The starting design is a nanobody modelled against the ROS/MucR transcriptional regulator from Mesorhizobium. Every structure and change in binding described here is a computed estimate, not a measurement.

Target: MNPKRSVQNDHIICLEDGKKFKSLKRHLTTHHGLTPDAYRAKWKLSFDYPMVAPAYAAARSTLAKKIGLGRKAEAPKPVKSGRRKAA

Starting nanobody: QVQLQESGGGLVQPGGSLRLSCAASGSIFSELNMGWYRQDPGKGRELVALIHTDGSTYYAGSVKGRFTISRDNAKNTVYLEMSSLKPEDTAVYYCNAARRSYGYGATHFWGQGTQVTVSS

A model of the two together, with the target as the first chain:
Amino acid sequence: MNPKRSVQNDHIICLEDGKKFKSLKRHLTTHHGLTPDAYRAKWKLSFDYPMVAPAYAAARSTLAKKIGLGRKAEAPKPVKSGRRKAA
Amino acid sequence: QVQLQESGGGLVQPGGSLRLSCAASGSIFSELNMGWYRQDPGKGRELVALIHTDGSTYYAGSVKGRFTISRDNAKNTVYLEMSSLKPEDTAVYYCNAARRSYGYGATHFWGQGTQVTVSS
């Protein structure tokens, strides 16, 4: 399959296992032992191959611009980092 | 099915060298992306070095300049030459073969692992 088709507007297909994700980084490091750079090298992807699906990245950018008055509104994120230690 | 057999692990002093070998059988070796992963105690498995079917390579930053991956398609074997070894390199080293399949996922084959211990 053409690796370019692995990036869809609302998901990215992991080339290691064929599963769909909005964001790849945690999946790659946790389940495949790959940093984003290693993943790109393994599959001969461009250096700027996205780790976040386009629609999700655009939504985050738009939200950040809207709320740039010193307040930060982010995607739901654990109040403390220790809420879930391993997946 | 591809079968992978690692050899060459062992105990070595800091600053020493080892050569790992991984012999592959059961498939067309020239179609396989080959790699070495390692697993530290208490951590997940991580990529160490990769060699593509076209011979191009990738190294994790922690081993770049010290480790060299190579392949010999005539012998169906991939090698990892490890030099300037550090205690941090202590791990089980796994050989991996990956082939693109029909869909977007890859087919993976794994060896049993070989222990490398770097200690005084």

Numbering is sequential along each chain, not by antibody convention. The binder's framework residues Tyr37 and Leu47 sit on target Leu34, with Tyr37 also hydrogen bonding to Lys42. CDR2 lies along the target helix bearing Ala38, Ala41 and Lys42, and reaches Lys44 just beyond it. CDR3 touches the target's N-terminus, Trp43 and the loop containing Leu15 and Glu16. Each step mutates the parent, meaning the best design so far.

## Step 1: Y104F+G105I

With Y104F+G105I, the complex is predicted to form about as readily as before. In CDR3, Phe104 keeps the tyrosine's packing on target Arg5, Ser6, Ile13 and Leu15 but leaves Met1. Ile105, like the glycine, only grazes the target. Binder Ala106 loses its backbone hydrogen bond to target Glu16 at no evident net cost. The parent stays.

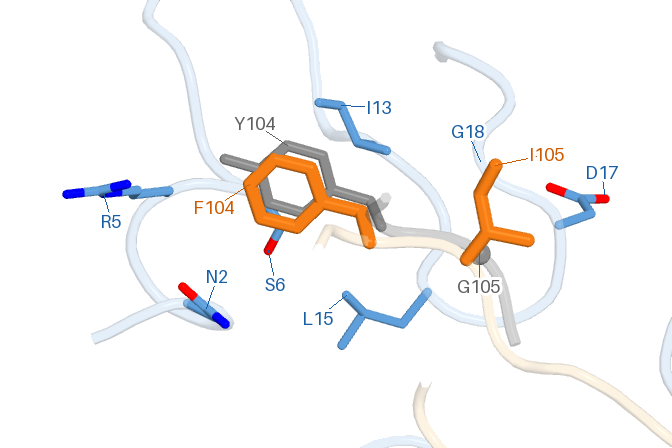
Y104F+G105I near target Arg5, Ser6, Ile13 and Leu15, with old side chains gray, new ones orange and target residues blue. These views use one predicted model apiece and draw its polar contacts as dashes; only those that persist from model to model count as bonds in the text.

## Step 2: Y104R

The Y104R variant's predicted affinity is about the same as the parent's, so it is not kept. Arginine gives up all the tyrosine's packing and just brushes target Gly18. That broad aromatic contact apparently contributes little.

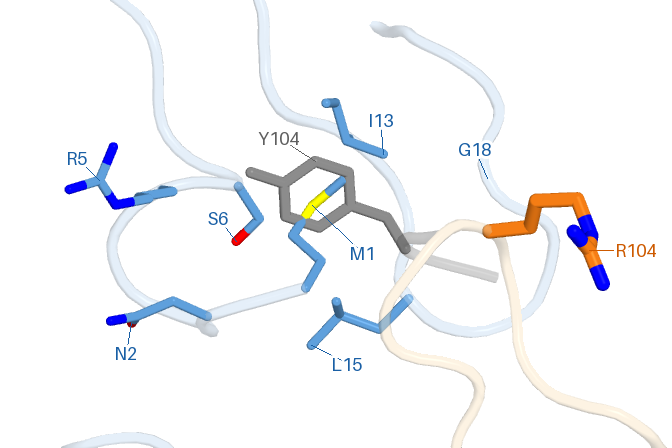
Y104R with target Met1, Arg5, Ile13, Leu15 and Gly18.

## Step 3: Y58F+Y104S

For Y58F+Y104S, the computed change in binding is negligible, and the parent stands. In CDR2, Phe58 still lies on target Ala38 and Ala41 and adds Asp37, suggesting that the hydroxyl is dispensable. Little Ser104 only skims target Met1 and Gly18.

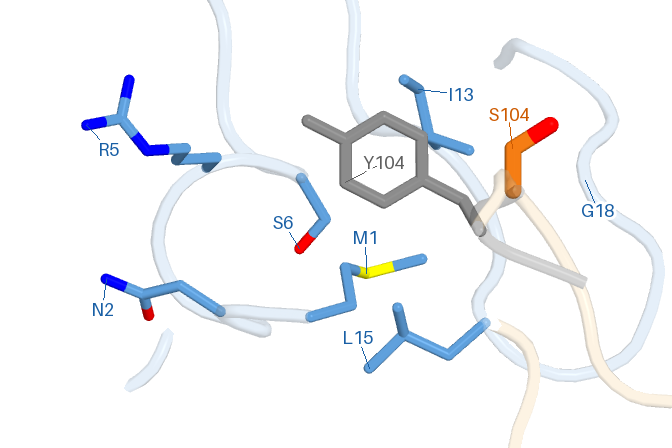
Y104S with target Met1, Arg5, Ile13, Leu15 and Gly18.

## Step 4: S56F

The takeaway for S56F is that predicted binding holds steady. This CDR2 serine hydrogen bonds to target Lys44, whereas phenylalanine cannot and hardly reaches Ala41. The bond seems expendable, and the mutation is set aside.

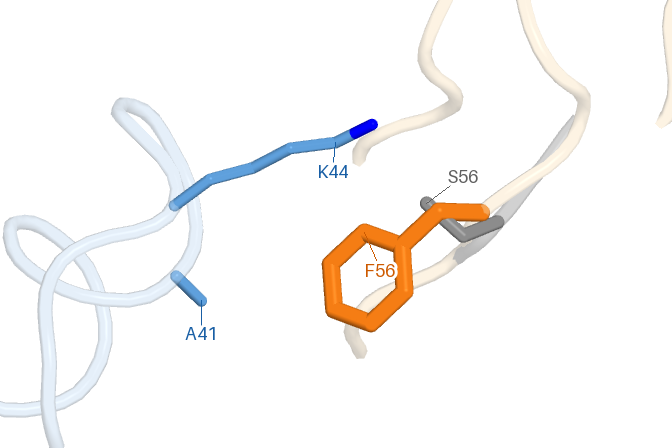
S56F beside target Ala41 and Lys44.

## Step 5: D54G

As far as predicted binding goes, D54G is severely detrimental and is dropped. Glycine removes the CDR2 carboxylate that forms a salt bridge with target Lys44, and the binder no longer docks convincingly. The charge pair probably anchors the loop, though glycine may also loosen the backbone.

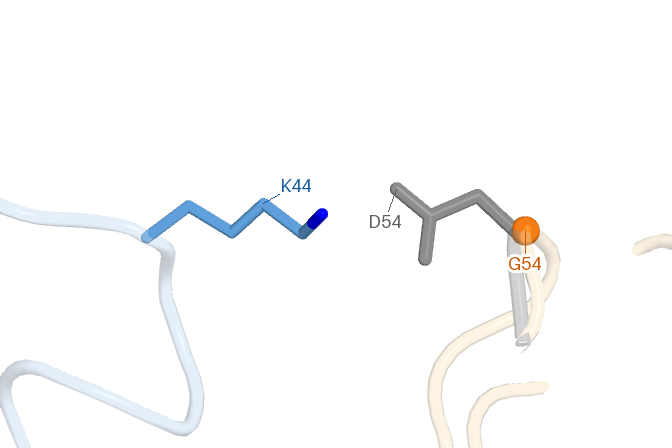
D54G near target Lys44, with the variant laid onto the parent's pose.

## Step 6: R100E+Y104R

Modelled binding after R100E+Y104R remains comparable, so the parent is unchanged. In CDR3, Glu100 loses the arginine's hydrogen bond to the target's Met1 backbone but still packs on Trp43, while Arg104 again makes only glancing contact. Tolerance of a charge reversal suggests that position 100 mostly offers its aliphatic stem.

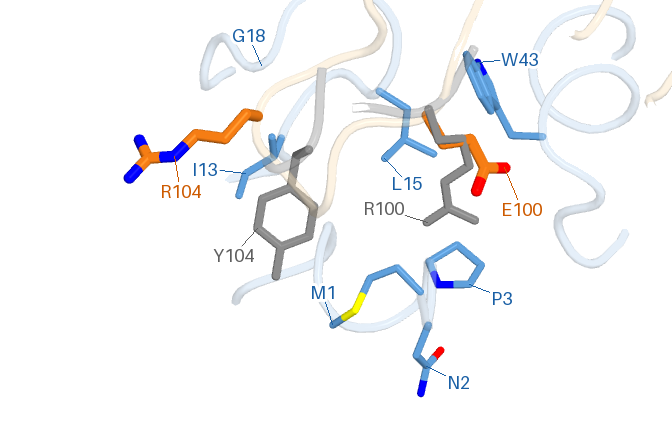
R100E+Y104R with target Met1, Leu15, Gly18 and Trp43.

## Step 7: N33D+L50I

If the binder takes N33D+L50I, the complex is expected to form just about as readily. Asp33 in CDR1 remains at the fringe of target Lys42, gaining no salt bridge. Ile50 in CDR2 packs on that lysine as leucine does, and binder Leu47 picks up target Ala38. Neither mutation is carried forward.

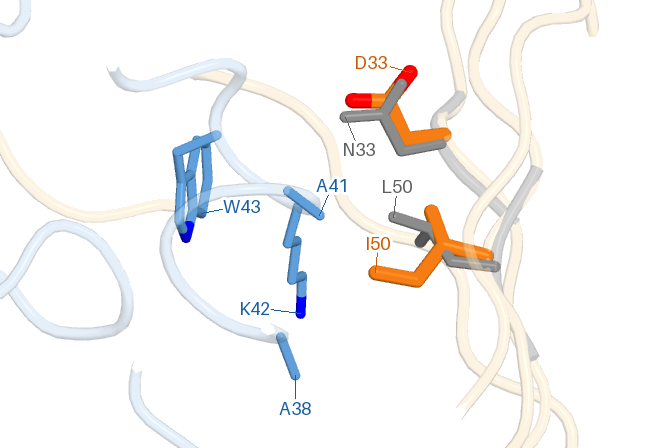
N33D+L50I with target Ala38, Ala41, Lys42 and Trp43.

## Step 8: Y58W+A106R

The Y58W+A106R variant has lower predicted affinity than the parent and is discarded. Trp58 keeps the packing on target Ala38 and Ala41 and adds a hydrogen bond to Asp37. Arg106, however, loses the alanine's backbone bonds to target Leu15 and Glu16 and its packing on Trp43, which binder Arg100 also leaves. A long side chain plausibly pushes CDR3 away, but neither mutation is tested alone.

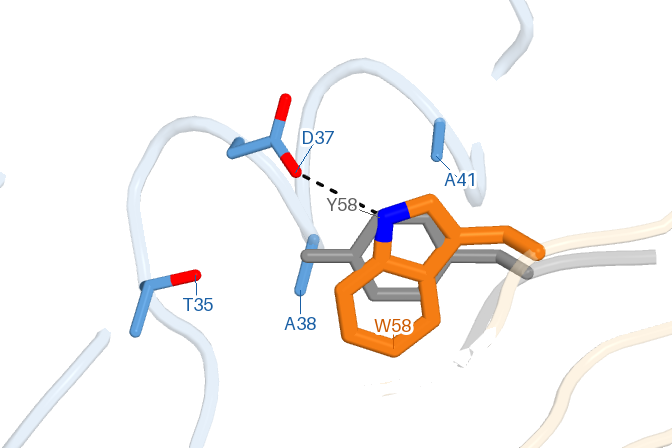
Y58W over target Asp37, Ala38 and Ala41.

## Step 9: Y58K

The computed effect of Y58K is a large decrease in binding, and the parent stays. Tyrosine lays a flat ring over target Ala38 and Ala41; with lysine, no reliable pose emerges. A flexible, charged chain is probably a poor cover for those methyl groups, even with target Asp37 nearby.

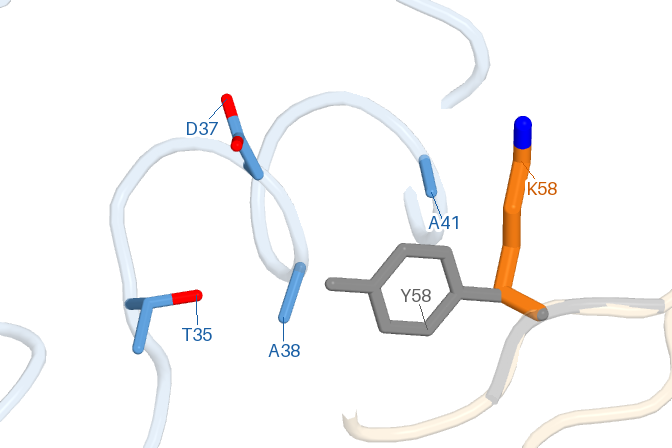
Y58K near target Asp37, Ala38 and Ala41, with the variant laid onto the parent's pose.

## Step 10: Y58I

For Y58I, the upshot is that predicted binding deteriorates sharply, so it too is dropped. Isoleucine keeps target Ala41 but trades Ala38 for Lys42 as the binder shifts. Hydrophobicity alone seems insufficient, and the helix face appears to need the reach and flatness of a ring.

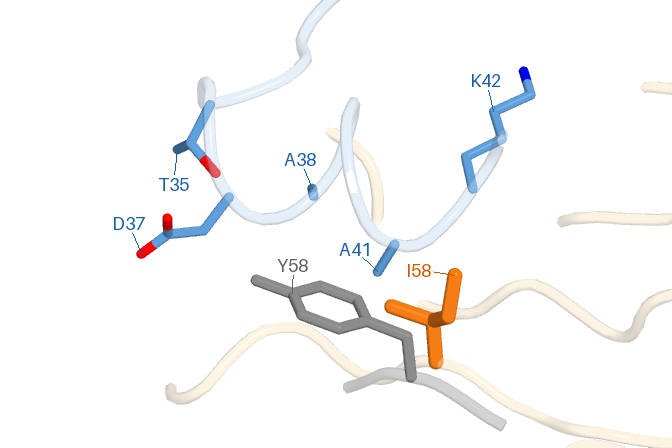
Y58I with target Ala38, Ala41 and Lys42.

## Step 11: H52N+Y58T

In terms of modelled binding, H52N+Y58T is highly detrimental and is not kept. In the parent's CDR2, His52 hydrogen bonds to the backbone of target Ala41 and Lys42 and packs on Lys44. The variant docks differently, with Asn52 bonding to target Asn9 and Thr58 to Asp10. Either substitution could have undone the grip on the helix.

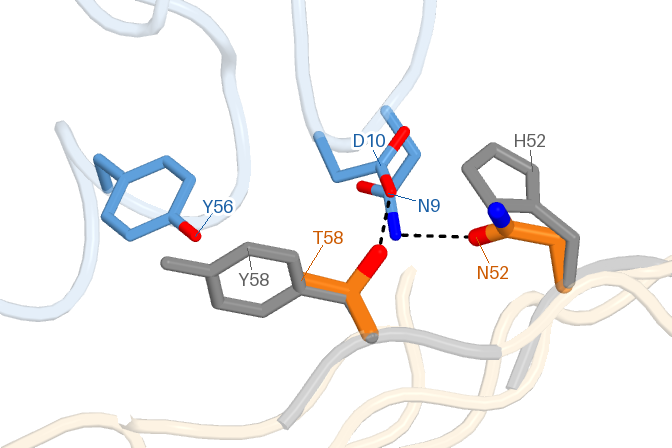
H52N+Y58T near target Asn9, Asp10 and Tyr56, with the old binder laid onto the new pose.

## Step 12: G103M

Predicted binding after G103M is much as before, and the parent stands. This CDR3 position swaps a faint touch on target Met1 for one on Arg5, while binder Tyr104 slips off target Leu15. Methionine apparently finds no pocket to fill.

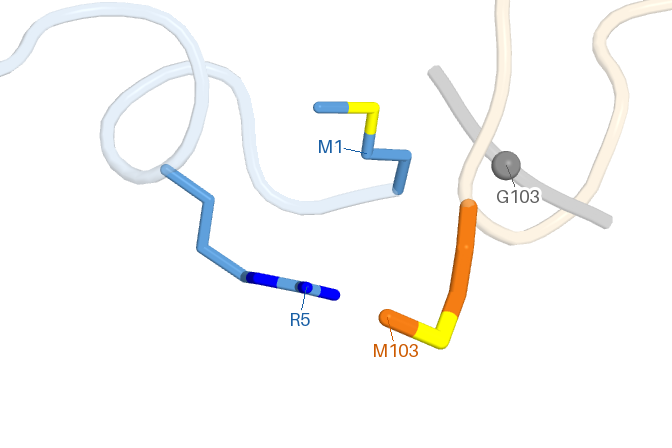
G103M near target Met1 and Arg5.

## Step 13: H52N

With H52N alone, the complex is predicted to form far less readily, and the mutation is dropped. No dependable pose replaces the histidine's contacts with target Ala41, Lys42 and Lys44. Asparagine can also donate hydrogen bonds, but presumably lacks the imidazole's reach and packing surface. This mutation could by itself account for the loss in step 11.

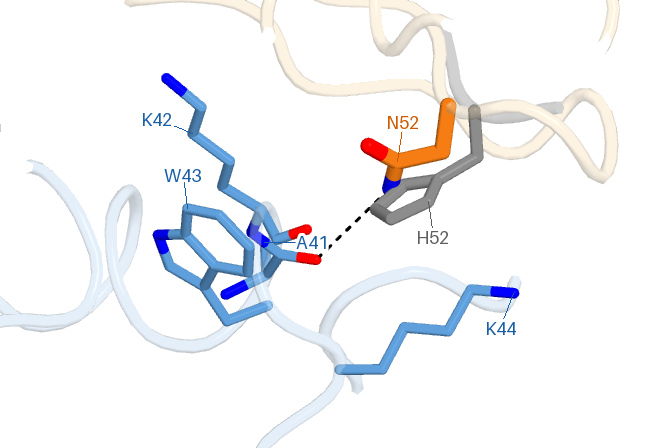
H52N with target Ala41, Lys42, Trp43 and Lys44.

## Step 14: N33V

The N33V variant's computed affinity is higher than the parent's, and it becomes the new parent. Asparagine grazes target Lys42 and Trp43, valine only Lys42, and binder Tyr104 loses its packing on target Leu15. These contacts do not explain the gain.

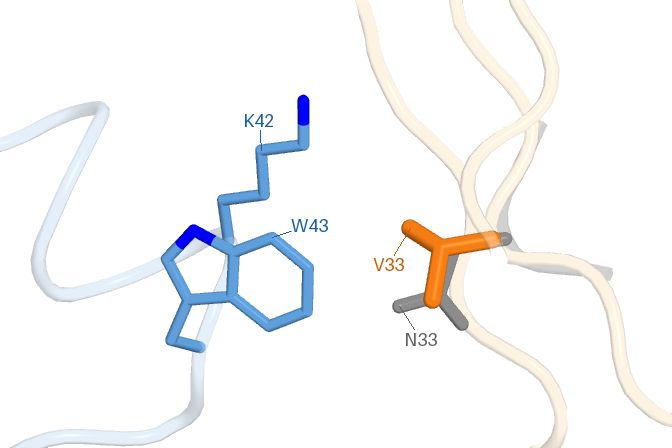
N33V near target Lys42 and Trp43.

## Step 15: Y104F+H108N

The predicted change for Y104F+H108N is an increase in binding, and both mutations join N33V in the parent. In CDR3, His108 packs on target Glu16 and bonds to its side chain and backbone; Asn108 instead hydrogen bonds to both Glu16 and Lys42. Binder Ala106 gains packing on Glu16. Phe104 gives up the tyrosine's packing and its bond to the target's Arg5 backbone, just brushing Gly18. An amide, both donor and acceptor, suits bridging an acid and a base and is the likelier contributor, though it is not tested alone.

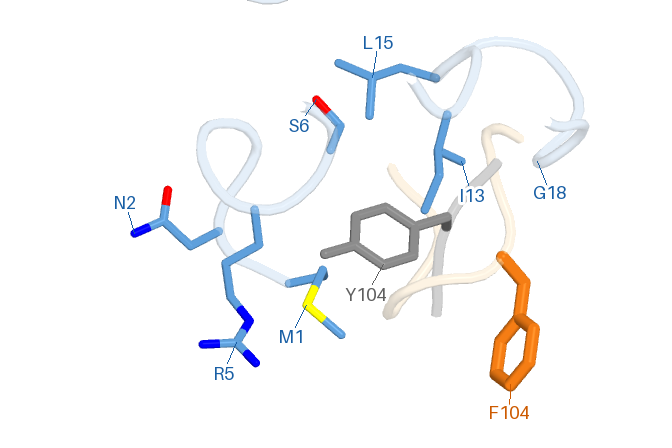
Y104F with target Met1, Arg5, Ser6, Ile13 and Gly18.

## Step 16: D54N+F104K

The takeaway for D54N+F104K is that modelled binding deteriorates, so the parent stays. Neutral Asn54 loses the salt bridge and scarcely meets target Lys44, while Lys104 remains peripheral. Binder His52 exchanges its bond to the target's Lys42 backbone for packing, and binder Arg100 leaves target Trp43. Given step 5 and the tolerance at 104, the missing negative charge is the probable cause.

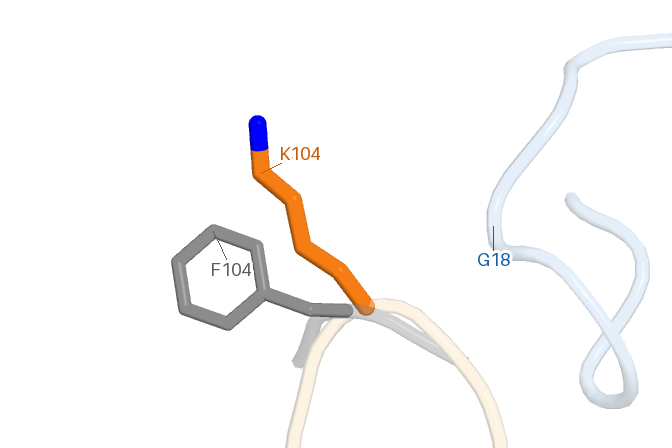
F104K near target Gly18.

## Step 17: Y58D+N96D

For predicted binding, Y58D+N96D is strongly detrimental, and it is discarded. Asp58 removes the ring from target Asp37, Ala38 and Ala41 and would put like charges close together. Asp96 replaces a CDR3 asparagine that only skirts target Lys42. No credible pose results, in line with the other nonaromatic residues at 58, though N96D may contribute.

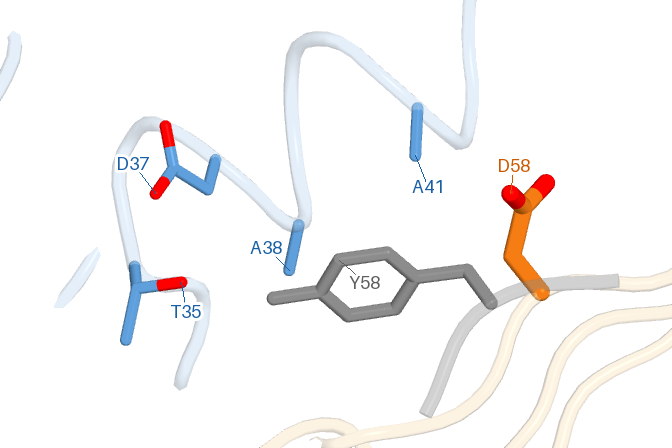
Y58D near target Asp37, Ala38 and Ala41.

## What the target wants

The best design carries N33V+Y104F+H108N. It is predicted to bind far better than the start, with moderate confidence in the modelled interface.

Final nanobody: QVQLQESGGGLVQPGGSLRLSCAASGSIFSELVMGWYRQDPGKGRELVALIHTDGSTYYAGSVKGRFTISRDNAKNTVYLEMSSLKPEDTAVYYCNAARRSYGFGATNFWGQGTQVTVSS

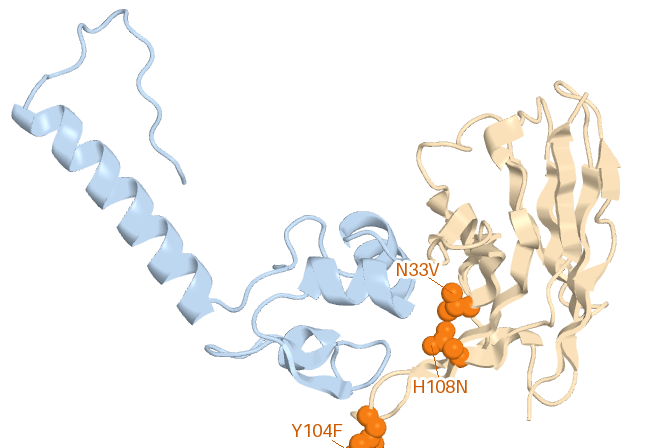
The final complex, with the target pale blue, the binder pale orange and side chains that differ from the start as orange spheres.

The predictions favor a CDR2 fitted closely to the target's helix: tyrosine or phenylalanine at 58 over Ala38 and Ala41, histidine at 52 bonding to the Lys42 backbone, and aspartate at 54 paired with Lys44. Leucine or isoleucine at 50 packs on target Lys42. Binder Tyr37 and Leu47 cover target Leu34, but neither was mutated.

In CDR3, the models favor keeping the small Ala106, whose backbone pairs with target Leu15 and Glu16. They also favor Asn108 bridging target Glu16 and Lys42, seen only together with Phe104. Valine is preferred at 33 in CDR1, for unclear reasons.

Binder positions 56, 100 and 103 to 105 tolerate the changes tried, apart from lysine at 104 in a pair that also lost Asp54, and packing on the target's N-terminus seems to add little. The predictions argue against a nonaromatic residue at 58, asparagine at 52, losing the charge at 54 and, more tentatively, a bulky side chain at 106.